# Varying a minibinder against an ArsR family regulator

The target was an ArsR family transcriptional regulator from Desulfovibrionaceae.

Target sequence: MPPASKFDAMKLRTMITEGKTAQQIIDAFEIDKVTLKAHLLKLMQMDEKFYKIEGMGDRAVSGNAKFGTTGLRLSPTLMSNYGFSQGDEFKVSCLEEGKIVLEKKSS

Starting binder sequence: AEITLTIEIRSDGELEITGFRAADGDSVVELIDAELGELDYNTLLIFLTLRITDKDGNVRTRKVLVVIINPDNQ

The predicted pose of the binder on its target:
Amino acid sequence: MPPASKFDAMKLRTMITEGKTAQQIIDAFEIDKVTLKAHLLKLMQMDEKFYKIEGMGDRAVSGNAKFGTTGLRLSPTLMSNYGFSQGDEFKVSCLEEGKIVLEKKSS
Amino acid sequence: AEITLTIEIRSDGELEITGFRAADGDSVVELIDAELGELDYNTLLIFLTLRITDKDGNVRTRKVLVVIINPDNQ
Repeated sequence: MPPASKFDAMKLRTMITEGKTAQQIIDAFEIDKVTLKAHLLKLMQMDEKFYKIEGMGDRAVSGNAKFGTTGLRLSPTLMSNYGFSQGDEFKVSCLEEGKIVLEKKSS
Repeated sequence: AEITLTIEIRSDGELEITGFRAADGDSVVELIDAELGELDYNTLLIFLTLRITDKDGNVRTRKVLVVIINPDNQ
């Protein structure tokens, strides 16, 4: 059961635009980092753009992506940066319109 | 409108997302942009921008967020 924390897109967007860190946002909303990540993902889906927050533990994206009108390919180097390799299996979820989730199955 | 796609990890370790199709069978779906992002060190994000042209020539744009998670990334 999800926590009773309230998603507030306008407040979150404002704080990100002001350059607040993840800890500052966590403190202001009285939430945790897991909840912040969920809210950030929802905000990015709503706004159809990426936001970056200092202190989220992210990595610089490296590797190659190529696309054309029929498809997209992501390089093995990019995939390995996230620990994916040939033979990995994924659980596929389409919980909301406009979002597809692939979760690597535990080994 | 419902859109289907195919996701495959190829034998060389490359991830491929292809096969964009409208469920109605009459619309043409084209990938016009792909933007990479990251939520954290174990989550890869991809915004796909699709152009959908129906049988009457009406064009609309739709973004799809693909979230790829490795819960075991250390």

All structures and effects on binding were computed rather than measured, and are at best plausible estimates.

## The patch around target Phe50

The first trial made p.Phe47Met in the binder's fourth strand, where phenylalanine had rested against target Met44, Glu48, Lys49 and Phe50. The change seemed to help predicted binding, and the variant became the incumbent, the design on which further mutations were made. Methionine kept these contacts except target Met44, while binder Leu65 gained target Phe50. A slimmer, flexible hydrophobic chain may have fitted this patch more easily than a rigid ring.

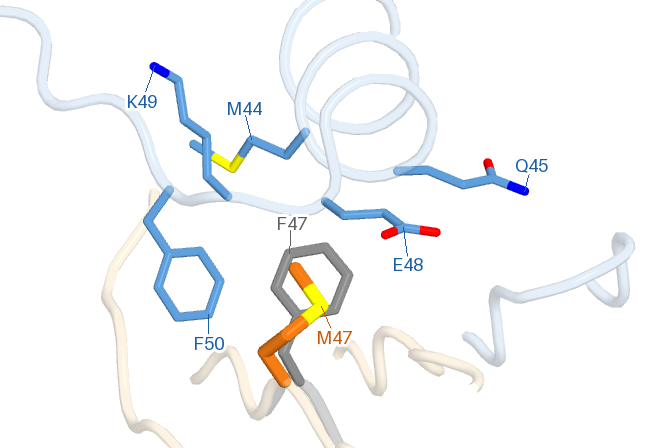
The p.Phe47Met site, with the old side chain in gray, the new one in orange, and target Met44, Gln45, Glu48, Lys49 and Phe50 in blue. Here and below, any dashes link polar atoms that lie close in one sampled model; the text counts only contacts that most of the models share.

## The fringes of the interface

The next trial made p.Asp33Ile in the third strand, where aspartate had only grazed target Phe67. In silico, the mutation did not appreciably alter affinity, and the incumbent stayed. Isoleucine also just brushed the ring, so its hydrophobic surface probably found little to cover.

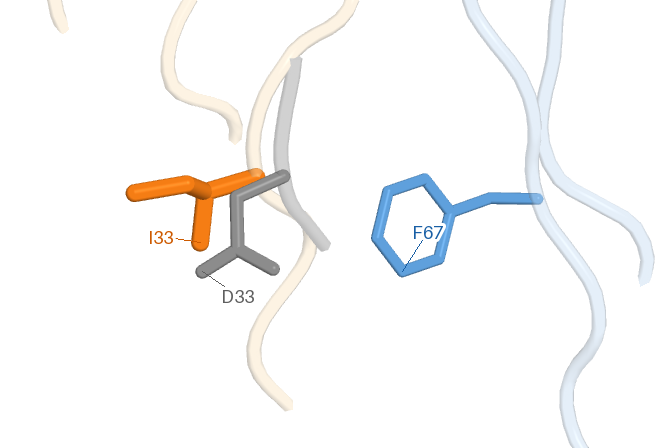
Binder p.Asp33Ile beside target Phe67.

Binder Asp12, in a loop, had made only glancing contact with target Pro76. Consider p.Asp12Gln, which tended to leave predicted binding alone and was not kept. Glutamine remained just as peripheral, suggesting that the charge here mattered little. Binder Glu14 lost its salt bridge to target Arg73 without an evident net cost.

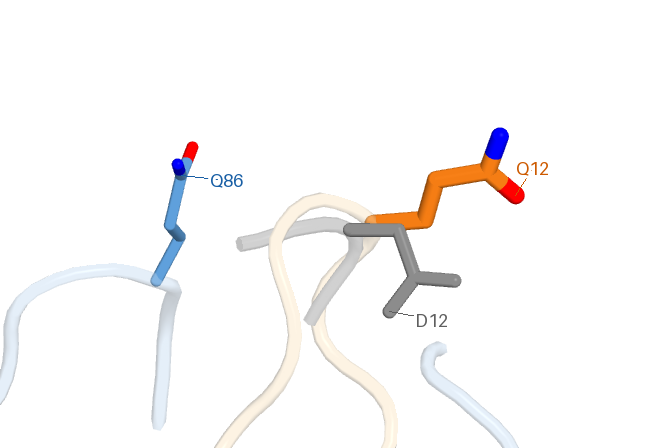
Binder p.Asp12Gln, shown with target Gln86.

In the second strand, p.Thr18Tyr replaced a threonine that hydrogen-bonded to the backbone of target Thr70. For this variant, the modelled strength of binding persisted, and the incumbent stood. Tyrosine lost the bond and merely skimmed target Thr70 and Gly71. The bond may have been worth little, as is common where water can take a partner's place.

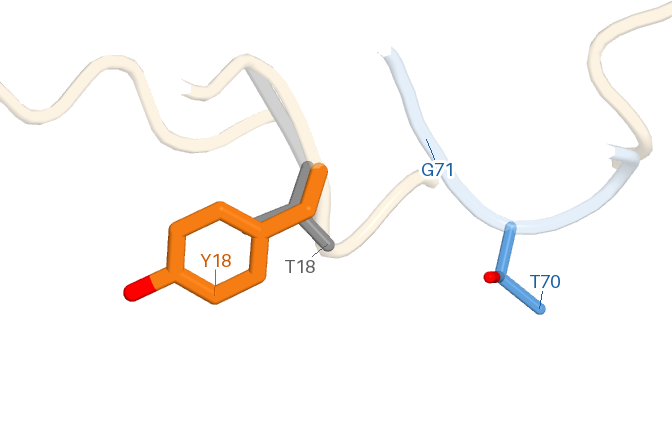
Binder p.Thr18Tyr near target Thr70 and Gly71.

## The binder's third strand

The mutation p.Ala34Thr enlarged a residue that lay against target Phe67. The change seemed to do nothing for predicted binding and was set aside. Threonine reached target Leu72 as well as Phe67, while binder Val67 lost touch with target Leu41. There was apparently room for a small branched side chain, but no net reward.

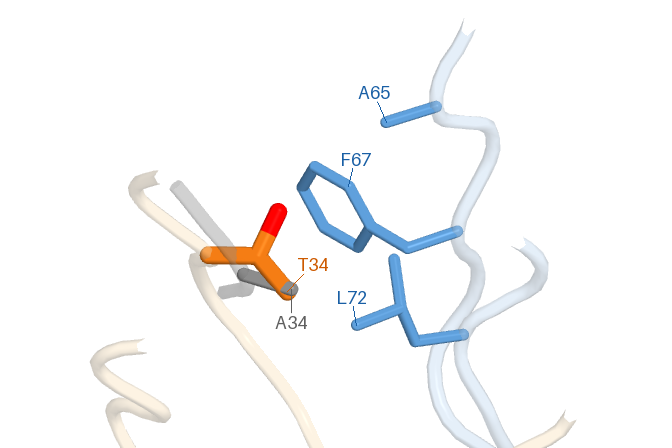
Binder p.Ala34Thr with target Ala65, Phe67 and Leu72.

Next door, p.Glu35Trp replaced a glutamate that leaned on target Phe50. In silico, it lowered affinity for the target, so glutamate stayed. Tryptophan still met that ring, but binder Leu65 no longer did, and binder Asp40 lost its salt bridge to target Lys37. The bulky indole may have unsettled its surroundings without finding a new partner of its own.

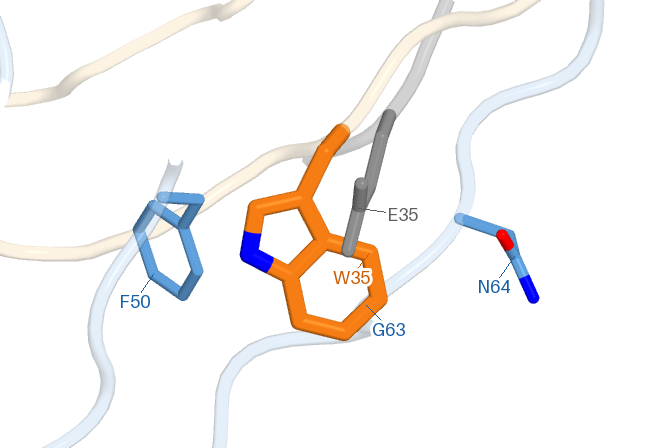
Binder p.Glu35Trp with target Phe50, Gly63 and Asn64.

## The loop near target Gln86 and the binder's N-terminus

Binder Ser11 had sat in a loop, scarcely in contact with target Gln86. Consider p.Ser11Lys, which tended to improve predicted binding and joined Met47 in the incumbent. Lysine was no more engaged with target Gln86 than serine had been. Farther away, binder Leu36 gained target Val61 and binder Leu65 gained target Met44, but the local contacts did not explain the improvement.

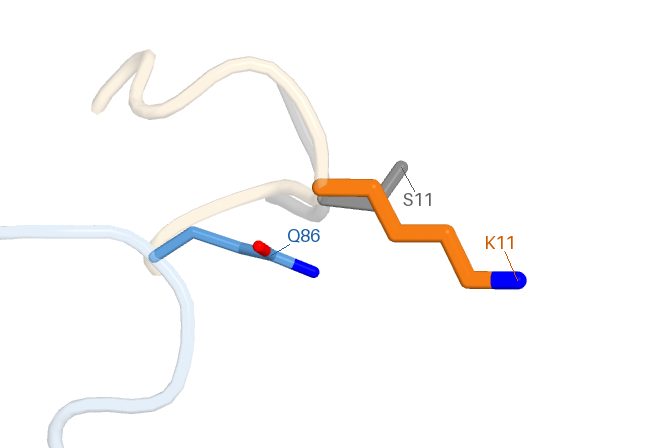
Binder p.Ser11Lys beside target Gln86.

At the N-terminus, p.Ala1Ser changed a residue with no lasting contact with the target. For this variant, the computed strength of binding held steady, and alanine was retained. Serine found no steady partner either, so the position was probably too remote to matter.

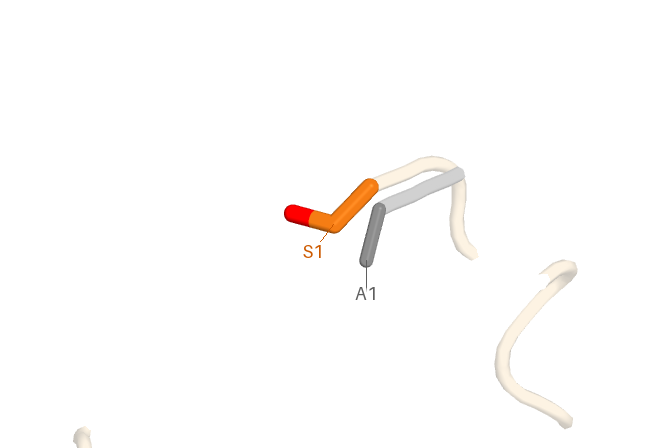
Binder p.Ala1Ser, with no target residue near enough to be drawn.

## Around target Phe50, Phe90 and Phe67

The mutation p.Met47Trp revisited the fourth strand, where methionine touched target Glu48, Lys49 and Phe50. The change seemed to hurt predicted binding and was dropped. Tryptophan kept those partners and added target Gln45, but binder Leu65 lost target Met44. Both aromatic residues tried here fared worse than methionine despite their wider reach, which suggested that an adaptable fit mattered more than size.

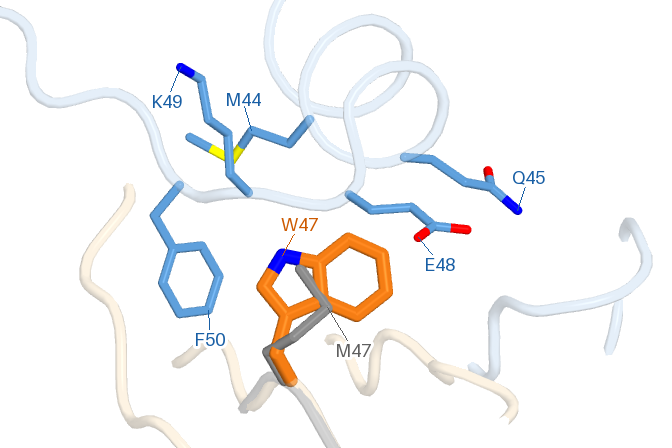
Binder p.Met47Trp among target Met44, Gln45, Glu48, Lys49 and Phe50.

In the first strand, p.Ile9Met replaced an isoleucine that rested on target Phe90. In silico, it raised affinity for the target, and the incumbent now carried Met9, Lys11 and Met47. The new methionine kept target Phe90 and extended to target Phe84, Ser85 and Gln86, while binder Ile7 and Leu15 also settled against target Phe90. The longer, unbranched chain probably filled space along this target loop that isoleucine covered less well.

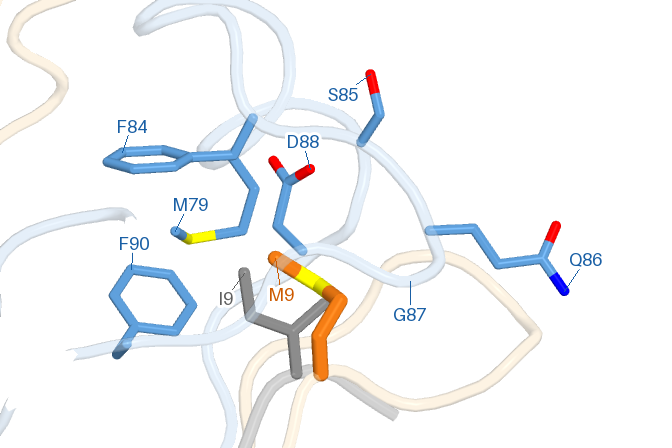
Binder p.Ile9Met with target Met79, Phe90 and the loop from Phe84 to Asp88.

The trial p.Met9Ile+p.Leu31Ile changed that methionine together with a third-strand leucine, which had nestled among target Phe67, Thr69, Gly71 and Leu72 and shared a backbone hydrogen bond with target Thr69. The pair tended to worsen predicted binding greatly and was rejected. Binder Ile9 lacked the contact with target Phe84, and binder Ile31 kept only target Phe67, losing the backbone bond as well. Undoing the earlier gain presumably explained part of the drop. Branching closer to the backbone at position 31 may have added to it, although that mutation was not tried alone.

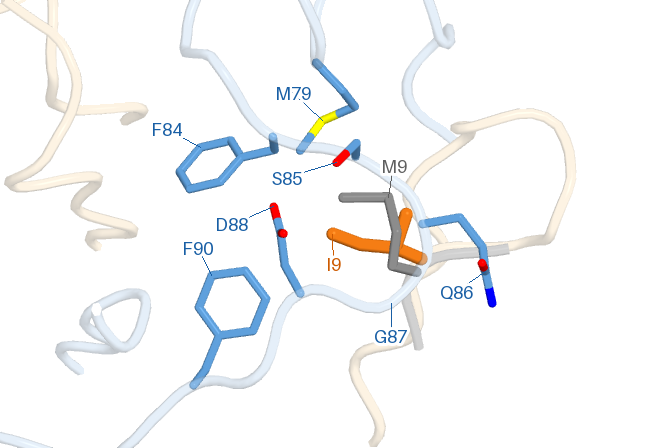
The p.Met9Ile part of the pair, with target Met79, Phe90 and the loop from Phe84 to Asp88.

## Along the target strand from Leu72 to Leu74 and its flanks

In p.Arg10Lys+p.Glu30Gln, the first-strand arginine had sat near the like charge of target Arg73, and the third-strand glutamate had grazed target Thr69. For this variant, the predicted strength of binding persisted, and neither mutation was kept. Binder Lys10 only brushed target Gln86, and binder Gln30 remained marginal to target Thr69. Any relief of repulsion was perhaps small, or offset when binder Lys11 lost a backbone hydrogen bond to target Gln86.

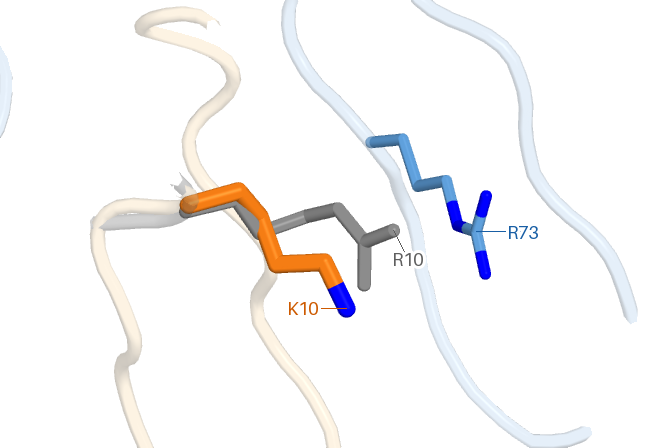
The p.Arg10Lys part of the pair, beside target Arg73.

The mutation p.Leu15Phe altered a second-strand leucine that touched target Leu74, Met79 and Phe90 and was hydrogen-bonded, backbone to backbone, with target Leu74. The change seemed to hurt predicted binding badly, and leucine stayed. Phenylalanine kept the same partners and the bond, but binder Met9 lost target Phe84. Leucine probably filled this hydrophobic space already, leaving a ring to crowd its neighbors.

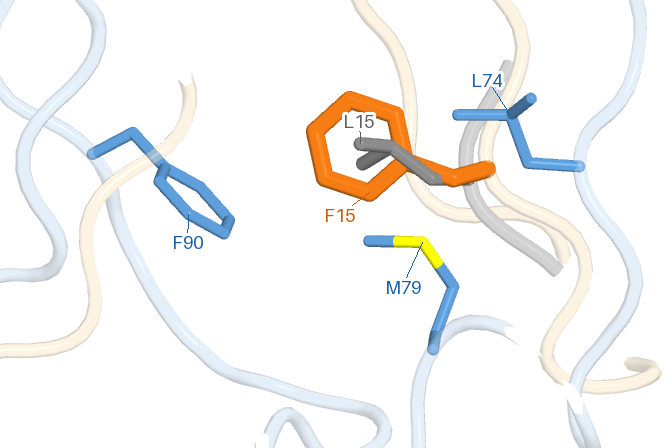
Binder p.Leu15Phe among target Leu74, Met79 and Phe90.

With p.Asp33Leu, a trial returned to the aspartate that skirted target Phe67. In silico, the mutation lowered affinity, and it was discarded. Leucine hardly engaged the ring, and elsewhere binder Ile7 lost target Phe90 while binder Met9 lost target Phe84 and Gln86. Neither hydrophobic replacement had helped here, but the local contacts did not explain why leucine did harm when isoleucine, on an earlier incumbent, had not.

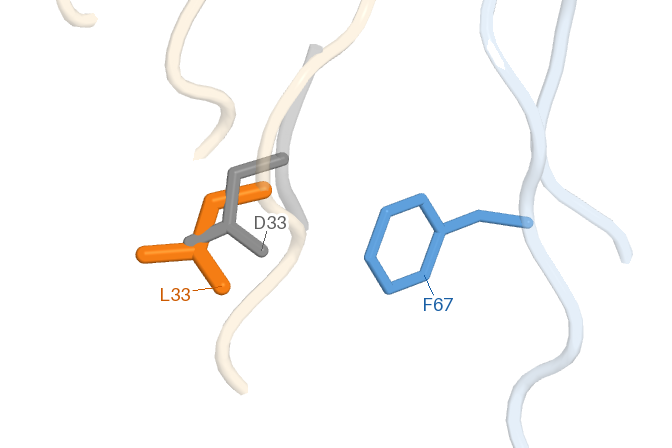
Binder p.Asp33Leu beside target Phe67.

In the second strand, binder Gly13 had lightly touched target Ser75, Pro76 and Met79, while binder Glu14 lay against target Arg73 and Pro76 and formed a salt bridge with the arginine. Consider p.Gly13Trp+p.Glu14Tyr, which tended to worsen predicted binding sharply and was not kept. Tryptophan met target Pro76 and hydrogen-bonded to target Gln86. Tyrosine lay along target Arg73, Ser75 and Pro76, with a hydrogen bond in place of the salt bridge, and binder Met9 lost target Phe84 and Ser85. Added bulk, lost charge or the loss of glycine's backbone freedom could each have contributed.

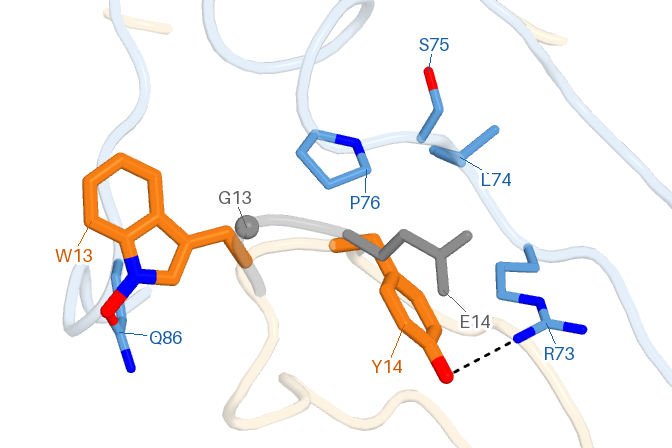
Binder p.Gly13Trp+p.Glu14Tyr with target Arg73, Leu74, Ser75, Pro76 and Gln86.

The mutation p.Phe20Tyr added a hydroxyl to a loop phenylalanine that covered target Thr70 and Gly71. For this variant, the modelled strength of binding shrank greatly, and the incumbent stood. Tyrosine kept target Gly71, lost target Thr70 and hydrogen-bonded to the backbone of target Leu72. Accommodating the hydroxyl may have shifted the ring, and the new bond may not have repaid the cost of stripping water from a polar group.

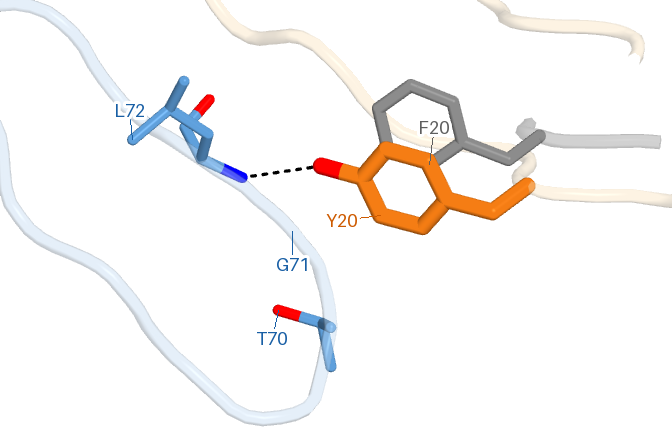
Binder p.Phe20Tyr with target Thr70, Gly71 and Leu72.

## The target's C-terminal strand and its Arg59 loop

In the fifth strand, p.Leu65Ser replaced a leucine that contacted target Met44, Gln45 and Phe50 while its backbone paired with target Gly98 and Ile100. The change seemed to hurt predicted binding severely and was rejected. Serine preserved the backbone pairing and hydrogen-bonded to target Gln45, but gave up the side-chain packing. A small polar group apparently could not stand in for hydrophobic contact with methionine and phenylalanine.

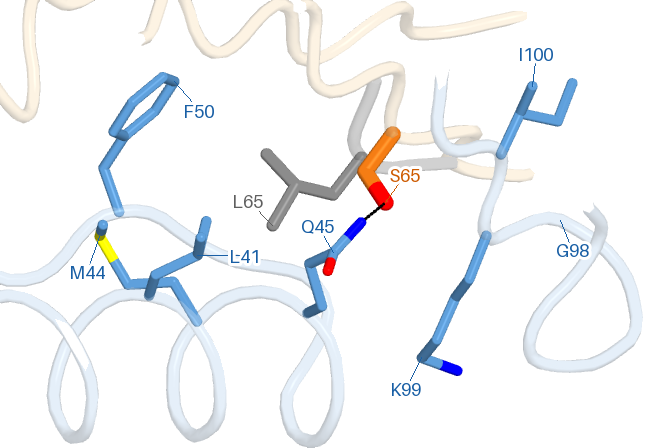
Binder p.Leu65Ser with target residues including Met44, Gln45, Phe50, Gly98 and Ile100.

The trial p.Ile7Ala+p.Glu38Ser shortened two side chains. The first-strand isoleucine had touched target Phe90 and Leu102, and the third-strand glutamate had rested on target Arg59 and Val61, forming a salt bridge with the arginine. In silico, the pair raised affinity for the target, and both mutations entered the incumbent. Binder Ala7 kept only target Leu102, while binder Ser38 hydrogen-bonded to target Tyr82 and the backbone of target Arg59. Nearby, binder Tyr41 gained a backbone hydrogen bond with target Gly57. Serine may have let this target loop settle closer, or alanine may have eased crowding, but neither mutation was tested alone.

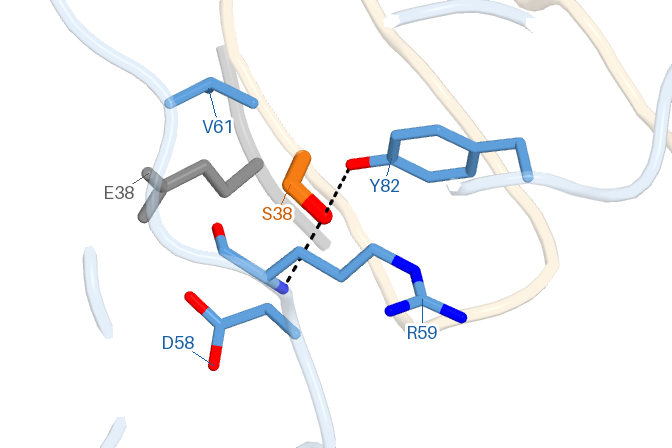
The p.Glu38Ser part of the pair, with target Asp58, Arg59, Val61 and Tyr82.

## The interface as a whole

The best design overall carried p.Ile7Ala+p.Ile9Met+p.Ser11Lys+p.Glu38Ser+p.Phe47Met. It was predicted to bind far better than the starting binder, and its interface was modelled with confidence.

Final binder sequence: AEITLTAEMRKDGELEITGFRAADGDSVVELIDAELGSLDYNTLLIMLTLRITDKDGNVRTRKVLVVIINPDNQ

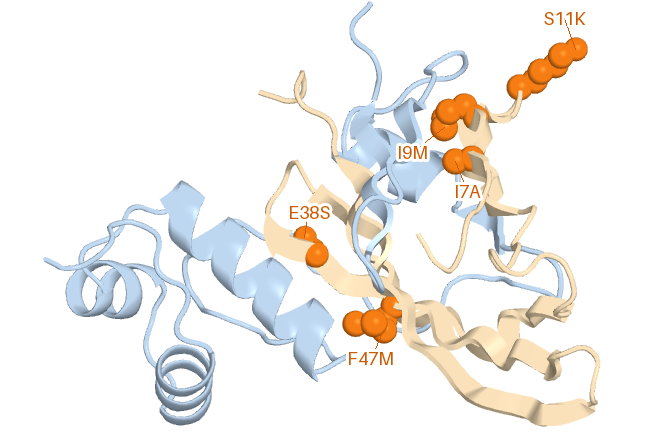
The whole final complex, with the target in pale blue, the binder in pale orange and the side chains that differ from the start as orange spheres.

The predictions favored a binder that paired its backbone with the target's strands. Binder Leu15 and Ile17 bonded to target Leu74 and Leu72, and binder Leu65, Val67 and Ile69 ran along target Gly98 to Lys104. Salt bridges accompanied this framework, including those from binder Glu14 and Glu16 to target Arg73 and from binder Asp40 to target Lys37, though their individual worth was not isolated.

Among the binder's hydrophobic side chains, the predictions favored a close match of size and shape: leucine at 15 and 65, phenylalanine at 20 and probably leucine at 31. Flexible methionine was preferred at 9, beside target Phe90, and at 47, beside target Phe50. Alanine at 7 and a small hydrogen-bonding serine at 38 were favored as a pair, and lysine at 11 for reasons that remained unclear.

The predictions disfavored aromatic bulk at binder positions 15, 35 and 47, and at 13 and 14 together. They also disfavored trading nonpolar packing for a hydrogen bond at 20 or 65. Larger or more hydrophobic side chains at fringe positions such as 18 and 33 brought no predicted gain.